The target was a NUDIX hydrolase from the TACK group: MSEFGSLIDSRRIYDGRVIGLRVDRIRLPSGEVFDREVVEHRGAVAMLPLLDDGRLLLIRQYRHPVGKILLEIPAGTLSDGETPEHCARRELVEETGYTADDLEELFSCFLAPGYSSEKIHLFLATRLRKVGGNPEIDEFIRLEPTTLEDAEKMIEKGEILDAKTISAIAYFLLTR

The starting binder was a 112-residue nanobody: EVQLVESGGGLVQAGGSLRLSCVASGIGVDLDLMAWYRQPPGNERDWVATILDDKLWYADSVKGRFTVSRDNAKNTLYLQMNSLEPEDTATYYCWDILNVIWGQGTLVTVSS

Co-folded model of the target and the binder:
Amino acid sequence: MSEFGSLIDSRRIYDGRVIGLRVDRIRLPSGEVFDREVVEHRGAVAMLPLLDDGRLLLIRQYRHPVGKILLEIPAGTLSDGETPEHCARRELVEETGYTADDLEELFSCFLAPGYSSEKIHLFLATRLRKVGGNPEIDEFIRLEPTTLEDAEKMIEKGEILDAKTISAIAYFLLTR
Amino acid sequence: EVQLVESGGGLVQAGGSLRLSCVASGIGVDLDLMAWYRQPPGNERDWVATILDDKLWYADSVKGRFTVSRDNAKNTLYLQMNSLEPEDTATYYCWDILNVIWGQGTLVTVSS
């Protein structure tokens, strides 16, 4: 028996396009039984696209769960069997119309491990090339090239509120 | 291991048409995310067209004249070029975006 408990039962509550929800019943070594709610997610990638002139290629995107347009780095969910690097190249093209000659994984992290399995892989994307037209595939995504200085100020002022975006920019500034 | 071989280039009169082929081979080839570029003599490479799944994008200079298509059974990407102009003279390359692999190129010369 693991010191963190043994799985007694697991039942799926919901199976959606983006997430699943399951409830795991756990027995501790003490004999106590309790439920754990788990949001299942295939994982994600995010890309910090750096233009040759030193600006970041950010996007404005409507996020329904928070009801706001957020300023973010491009990101997307892994498809089944897709490597993080392939996902990053595909999603960068889809959301910005650019690809990158160099794509370097910076780090990965769990976004909310208290209840979600979602892991996000963050990449630095450099030597960008245009490979598409205007990427307004839906009305809620718009490109916004942003200097590093302005991005830092926007984080300080609470104008950038997206965790993966703050993490990538902060990491980049810290490790320069 | 991924290889791209372009063919179909040649000399054509202005106003004419030409069809380029890009045959892909190797592990990891995915015709769902491919692009065409061209390099005019003495100039930098210019983006021409991209296919991503069912989406097609074209540079303004070729929109309405060029069409991208594919045949997955033959692992072949096509570029149909109509109403060719002398400014279309270039070496044309196909590009596998996911694997970051260029083909060897095929020369198109449009005479006036």
């Amino acid at each position: 028996m693991s010191e963190f408990g043994s799985l007694i039962d697991s039942r799926r509550i919901y199976d959606g396009r983006v997430i699943g929800l399951r409830v795991d019943r756990i027995r501790l070594p003490s004999g106590e039984v309790f439920d754990r709610e788990v949001v299942e997610h295939r994982g994600a990638v995010a890309m910090l696209p750096l233009l040759d002139d030193g600006r970041l290629l950010l996007i404005r995107q409507y996020r329904h769960p928070v009801g706001k347009i957020l300023l973010e780095i491009p990101a997307g969910t892994l498809s089944d069997g897709e490597t993080p690097e392939h996902c990053a190249r595909r999603e960068l093209v889809e959301e910005t119309g650019y690809t990158a000659d160099d794509l370097e994984e910076l780090f990965s992290c769990f976004l909310a491990p208290g209840y979600s399995s979602e892991k996000i892989h963050l990449f630095l994307a450099t030597r960008l090339r245009k490979v598409g037209g205007n990427p307004e595939i839906d009305e809620f995504i718009r490109l916004e090239p942003t200097t590093l200085e302005d991005a830092e100020k926007m984080i300080e002022k609470g104008e950038i509120l997206d965790a993966k975006t703050i993490s990538a920019i902060a990491y980049f500034l810290l490790t320069r | 291991e991924v290889q791209l071989v372009e063919s179909g280039g040649g000399l054509v009169q202005a106003g004419g048409s030409l069809r380029l082929s890009c045959v892909a081979s190797g592990i990891g080839v995915d015709l769902d995310l491919m692009a065409w570029y061209r390099q005019p003599p003495g100039n930098e490479r210019d983006w021409v067209a991209t296919i991503l799944d069912d989406k097609l994008w074209y540079a303004d200079s070729v929109k309405g004249r060029f069409t991208v298509s594919r045949d997955n059974a033959k692992n072949t990407l096509y570029l149909q070029m109509n109403s060719l102009e002398p400014e279309d003279t270039a070496t044309y390359y196909c590009w596998d975006i996911l694997n970051v692999i260029w083909g060897q190129g095929t020369l198109v010369t449009v005479s006036s």

The site combined a helical stretch of the target (H86, R89, R90, V93, E94), strand residues (T99 to D101, R129, K130) and a loop (V131 to G133). At the start, the binder's CDR1 and CDR2 met the helix through L33 and L52, while Y37, W47, T50 and W57 lay along target residues K130 to G133. CDR3 spanned the strands and the helix. Numbering runs sequentially along each chain and follows no antibody scheme.

All structures and binding outcomes here were predicted by a model, not measured in an assay. Each candidate was built on, and compared with, the parent sequence, meaning the best design up to that point.

## Candidate 1: L98Y

In the binder's CDR3, L98 rested against target H86. Following L98Y, predicted affinity for the target increased, and this candidate became the parent sequence.

Y98 kept H86 and also reached R89 and R90. A broad aromatic ring suits histidine and the long, flat-ended side chains of arginine, which probably explained the gain. Elsewhere, binder L52 picked up target R90 and binder W57 picked up V93, while binder V100 eased away from R89.

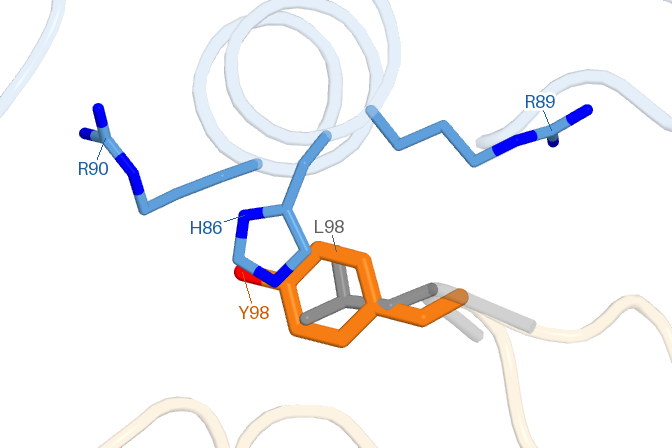
L98Y is shown with target H86, R89 and R90, with the old side chain in gray, the new one in orange and target residues in blue. Throughout, dashed lines are the polar contacts of just the one model drawn; the discussion ignores those that don't recur across predictions.

## Candidate 2: W95M+I97L+Y98S

All three mutations fell in CDR3, where W95 lay against target T99 and R129, I97 against T99 and V131, and Y98 against H86, R89 and R90. The sequence containing them was predicted to bind more loosely than the parent sequence.

L97 kept the isoleucine's partners, but M95 only grazed D101 and S98 only brushed H86 and R89. Removing two large rings plausibly cost buried surface, although no single mutation could be blamed.

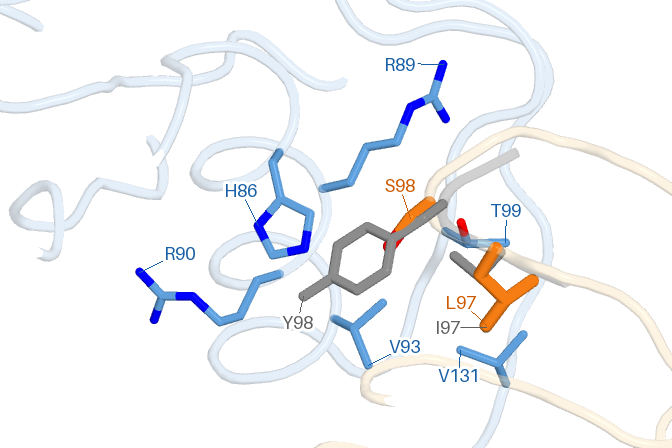
I97L and Y98S are shown with target H86, R89, R90, V93, T99 and V131.

## Candidate 3: L33N

L33, in CDR1, made a hydrophobic contact with target V93. Applied to the parent sequence, L33N strongly disfavored binding in the prediction.

The model could not place this binder with confidence, so there were no new contacts to interpret. Asparagine resembles leucine in outline but is polar, and it was probably a poor partner for a valine.

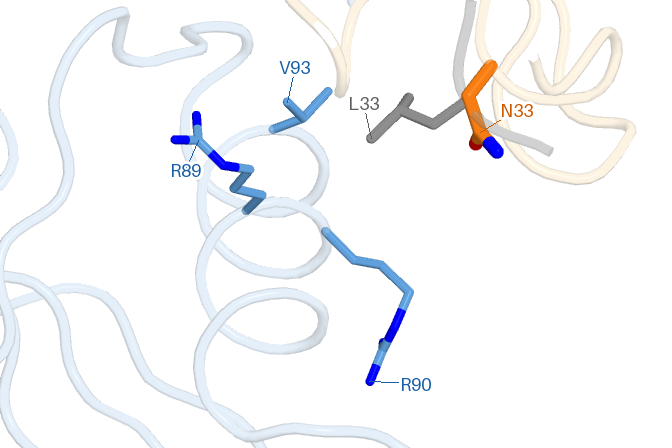
L33N is shown with target R89, R90 and V93.

## Candidate 4: V100K

V100, in CDR3, only lightly touched target R89 and D101. Introducing V100K into the binder greatly decreased its computed affinity.

K100 formed a hydrogen bond to the backbone of D101, but it also brought a positive charge close to R89. That repulsion likely contributed, perhaps along with the longer side chain. Binder W102 also lost contact with target R129.

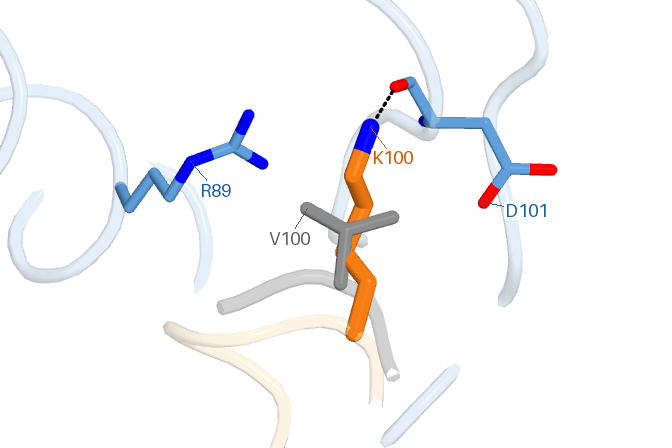
V100K is shown with target R89 and D101.

## Candidate 5: L33S+Y58L+Y98F

Binder L33 touched target V93, Y58 in CDR2 had no consistent partner, and Y98 covered H86, R89 and R90. The predicted effect of L33S+Y58L+Y98F was to weaken binding greatly.

F98 preserved the tyrosine's contacts, whereas neither S33 nor L58 engaged the target steadily. Binder L52 shifted from R90 and E94 to V93, binder D53 came near the like-charged E94, and binder I97 left T99. Given candidate 3, L33S was the leading suspect, but this combination did not isolate it.

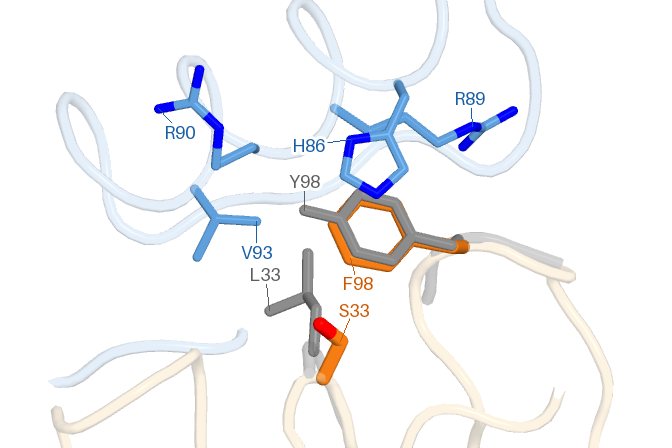
Y98F and L33S are shown with target H86, R89, R90 and V93.

## Candidate 6: V100F

Here V100F was examined, replacing the valine that skimmed target R89 and D101. Modelled binding was diminished by it.

F100 settled against D101, and binder W102 again lost R129. A hydrophobic ring offers little to an acidic residue. Since lysine had also fared poorly, this position seemed to prefer a small, uncharged side chain.

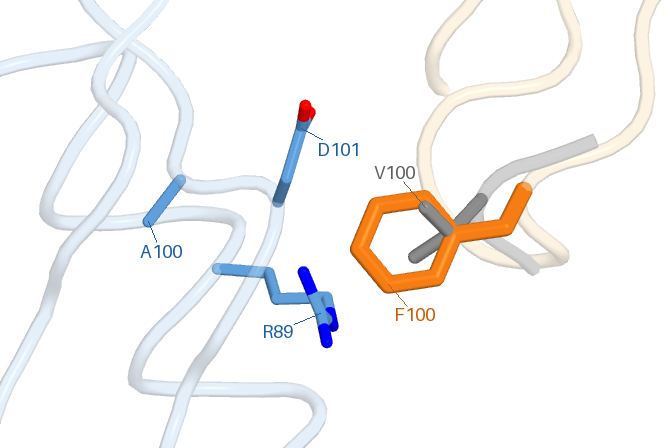
V100F is shown with target R89, A100 and D101.

## Candidate 7: I97L

Binder I97 sat against target T99 and V131. Following I97L alone, predicted affinity increased, and this candidate became the parent sequence.

L97 had the same partners, so the contacts did not explain the gain; a subtly better fit was one possibility. The result suggested that candidate 2 had suffered from its other mutations. Binder W102 lost R129 here too, so that loss alone was unlikely to account for candidates 4 and 6.

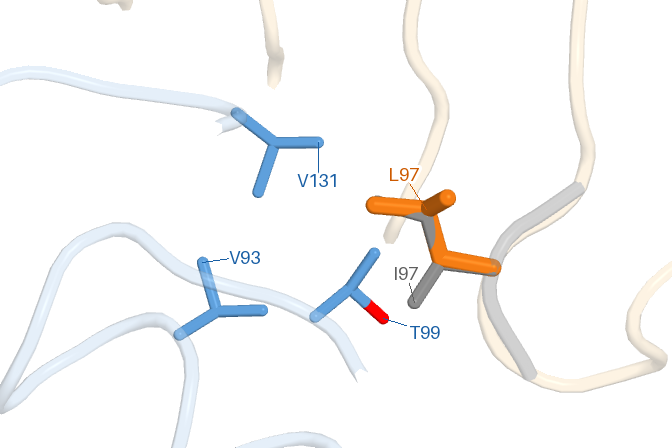
I97L is shown with target V93, T99 and V131.

## Candidate 8: L97Y

The newly installed L97 nestled against target T99 and V131. The sequence containing L97Y was predicted to bind far more loosely.

No reliable docked arrangement emerged. The space beside T99 and V131 probably accommodated a compact aliphatic group but not a long, rigid ring with a polar tip.

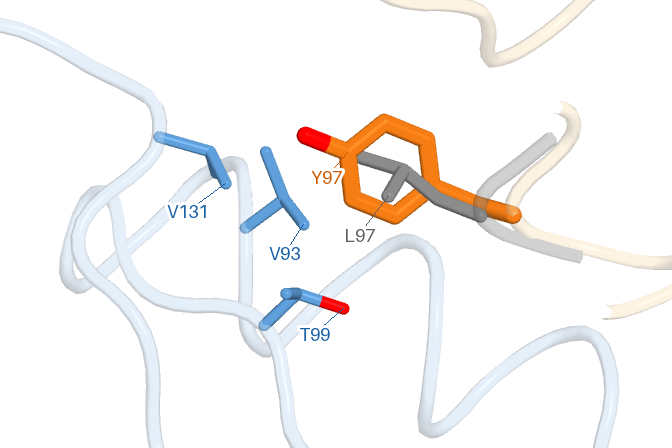
L97Y is shown with target V93, T99 and V131.

## Candidate 9: L52Y+L97F+Y98D

In CDR2, L52 leaned on target R90 and E94. In CDR3, L97 met T99 and V131, and Y98 met H86, R89 and R90. Applied to the parent sequence, L52Y+L97F+Y98D strongly disfavored predicted binding.

Again the binder's placement was uncertain. F97 may have crowded the same space as Y97, and D98 gave up the ring against the helix, even though its charge complemented the arginines. The individual effects, including that of L52Y, remained unknown.

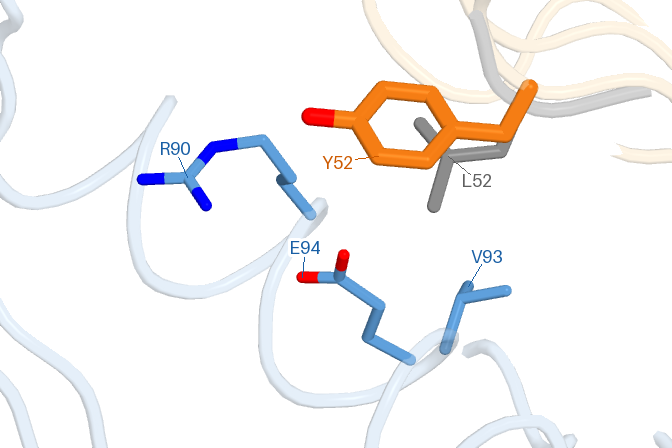
L52Y is shown with target R90, V93 and E94, with the variant laid onto the parent sequence's pose.

## Candidate 10: Y98T

Binder Y98 spread across target H86, R89 and R90. Introducing Y98T decreased the binder's expected affinity.

T98 retained only H86, as the original leucine had. This mirrored candidate 1 and supported the inference that position 98 gained from reaching the arginines.

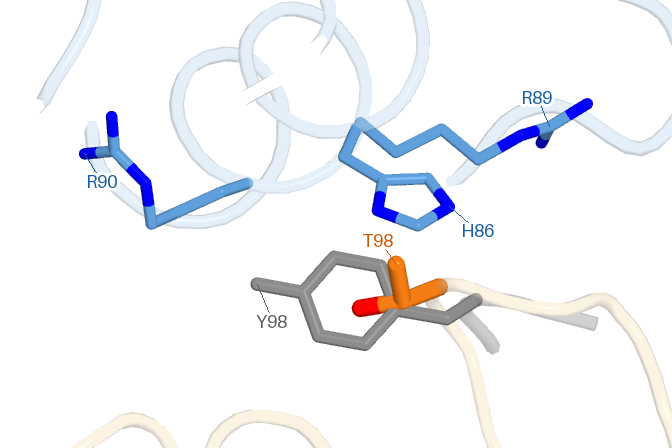
Y98T is shown with target H86, R89 and R90.

## Candidate 11: W57F

W57, in CDR2, bridged target V93 and the loop residues G132 and G133. What W57F did to binding, as modelled, was weaken it.

F57 held only G132, and binder L52 lost R90. Glycines leave their backbone exposed, and the smaller ring probably gave up coverage there without offering a hydrogen bond in return.

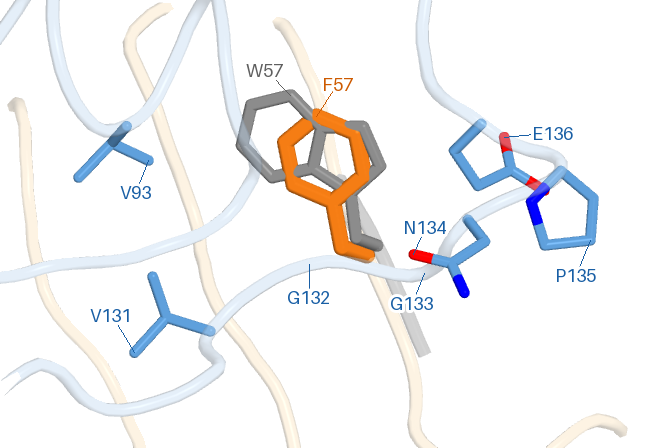
W57F is shown with target V93 and the stretch from V131 to E136.

## Candidate 12: W57Q+W95N+L97V

Here W57Q+W95N+L97V was examined. Binder W57 had contacted target V93, G132 and G133, W95 had contacted T99 and R129, and L97 had contacted T99 and V131. Predicted binding was enhanced by the combination, which became the parent sequence.

Q57 stayed against G132 and hydrogen-bonded to the backbone of G133. N95 hydrogen-bonded to R129, and V97 kept T99 but not V131. Elsewhere, binder T50 gained packing with V131 and W102 regained R129, while Y37 lost V131, L52 lost R90, and K55 lost a salt bridge to target E94.

Amides suit exposed backbone and arginine, so trading bulky rings for hydrogen bonds may have helped. The credit nevertheless belonged to the three mutations together.

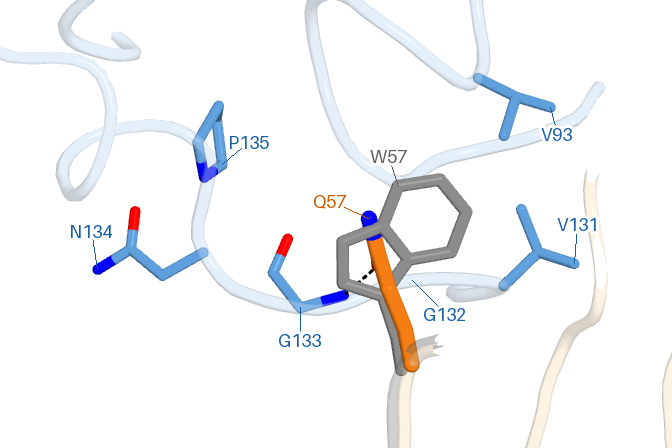
W57Q is shown with target V93 and the stretch from V131 to P135.

## Candidate 13: L33M

Binder L33 still lay against target V93. Following L33M, computed affinity decreased sharply.

M33 contacted H86 and R90 instead, and binder L52 moved onto V93. Binder Y98 lost R90 and Q57 lost G132. Hydrophobicity was apparently not enough: the longer, unbranched side chain seemed to intrude where Y98 had been sitting.

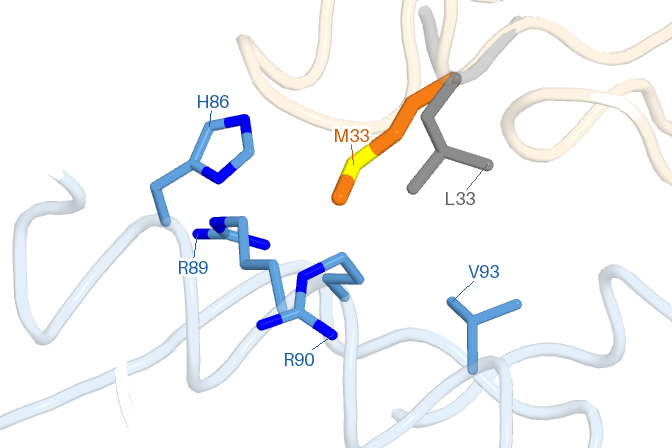
L33M is shown with target H86, R89, R90 and V93.

## Candidate 14: L33I

This mutation exchanged the same leucine, the partner of target V93, for its isomer. The sequence containing L33I was predicted to bind much more loosely.

I33 touched R90 rather than V93. Binder D30 gained a hydrogen bond to H86, but Y98 again lost R90 and Q57 again lost G132. Isoleucine branches closer to the backbone, so leucine's particular shape appeared to matter as well as its nonpolar character.

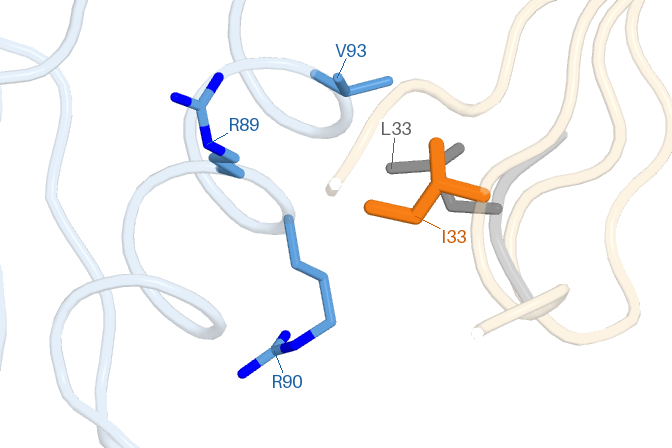
L33I is shown with target R89, R90 and V93.

## Candidate 15: N95Y

Binder N95 formed a hydrogen bond with target R129. Applied to the parent sequence, N95Y was roughly neutral for predicted binding, and it was not carried forward.

Y95 hydrogen-bonded to D101 instead. Binder Y37 exchanged its hydrogen bond to R129 for a packing contact, and binder V100 lost D101. The gains and losses presumably balanced, suggesting that position 95 could use either polar partner.

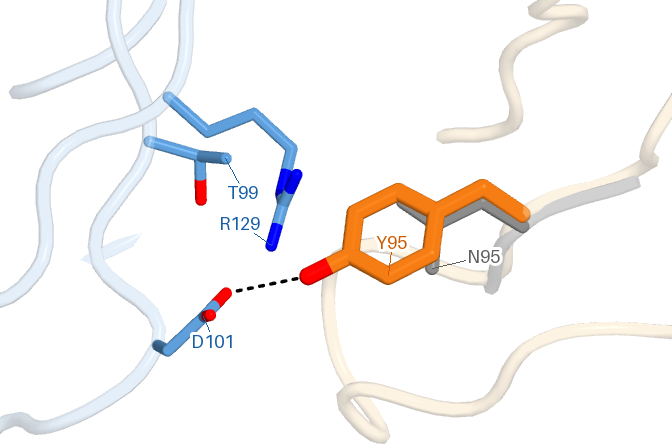
N95Y is shown with target T99, D101 and R129.

## The resulting design

The best design was candidate 12, which differed from the start by W57Q+W95N+I97V+L98Y. It was predicted to bind far better than the starting nanobody, and its interface was modelled with confidence.

Its sequence was: EVQLVESGGGLVQAGGSLRLSCVASGIGVDLDLMAWYRQPPGNERDWVATILDDKLQYADSVKGRFTVSRDNAKNTLYLQMNSLEPEDTATYYCNDVYNVIWGQGTLVTVSS

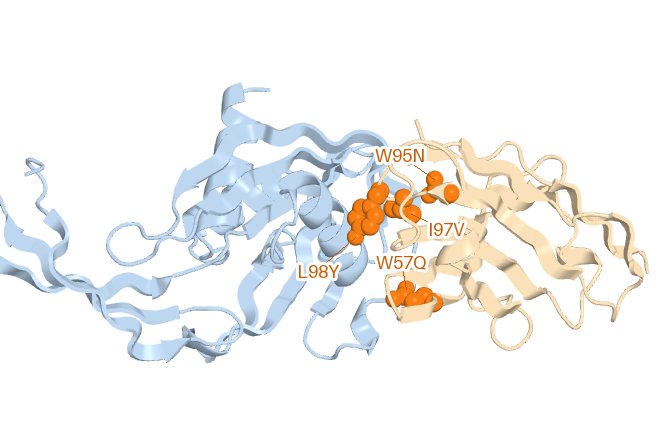
The whole final complex is shown with the target in pale blue, the binder in pale orange and the side chains that differ from the start as orange spheres.

## What this target asked of a binder

Along the target's helix, the predictions favored leucine at binder position 33 against V93, and an aromatic ring, best supported for tyrosine, at 98 across H86, R89 and R90. Along the strands, they favored a compact aliphatic residue at 97 beside T99, and a small, uncharged one at 100. Position 95 accepted asparagine or tyrosine, hydrogen-bonding to R129 or D101 respectively.

At the glycine loop, tryptophan at binder position 57 was preferred to phenylalanine, and glutamine served in the best combination. Binder Y37, W47 and T50, never mutated, supplied hydrogen bonds to the backbone of target K130 and V131, while L52 rested on E94.

The predictions argued against replacing L33, even conservatively, and against a ring at 97, a small residue at 98, or bulk at 100, especially with a positive charge near target R89.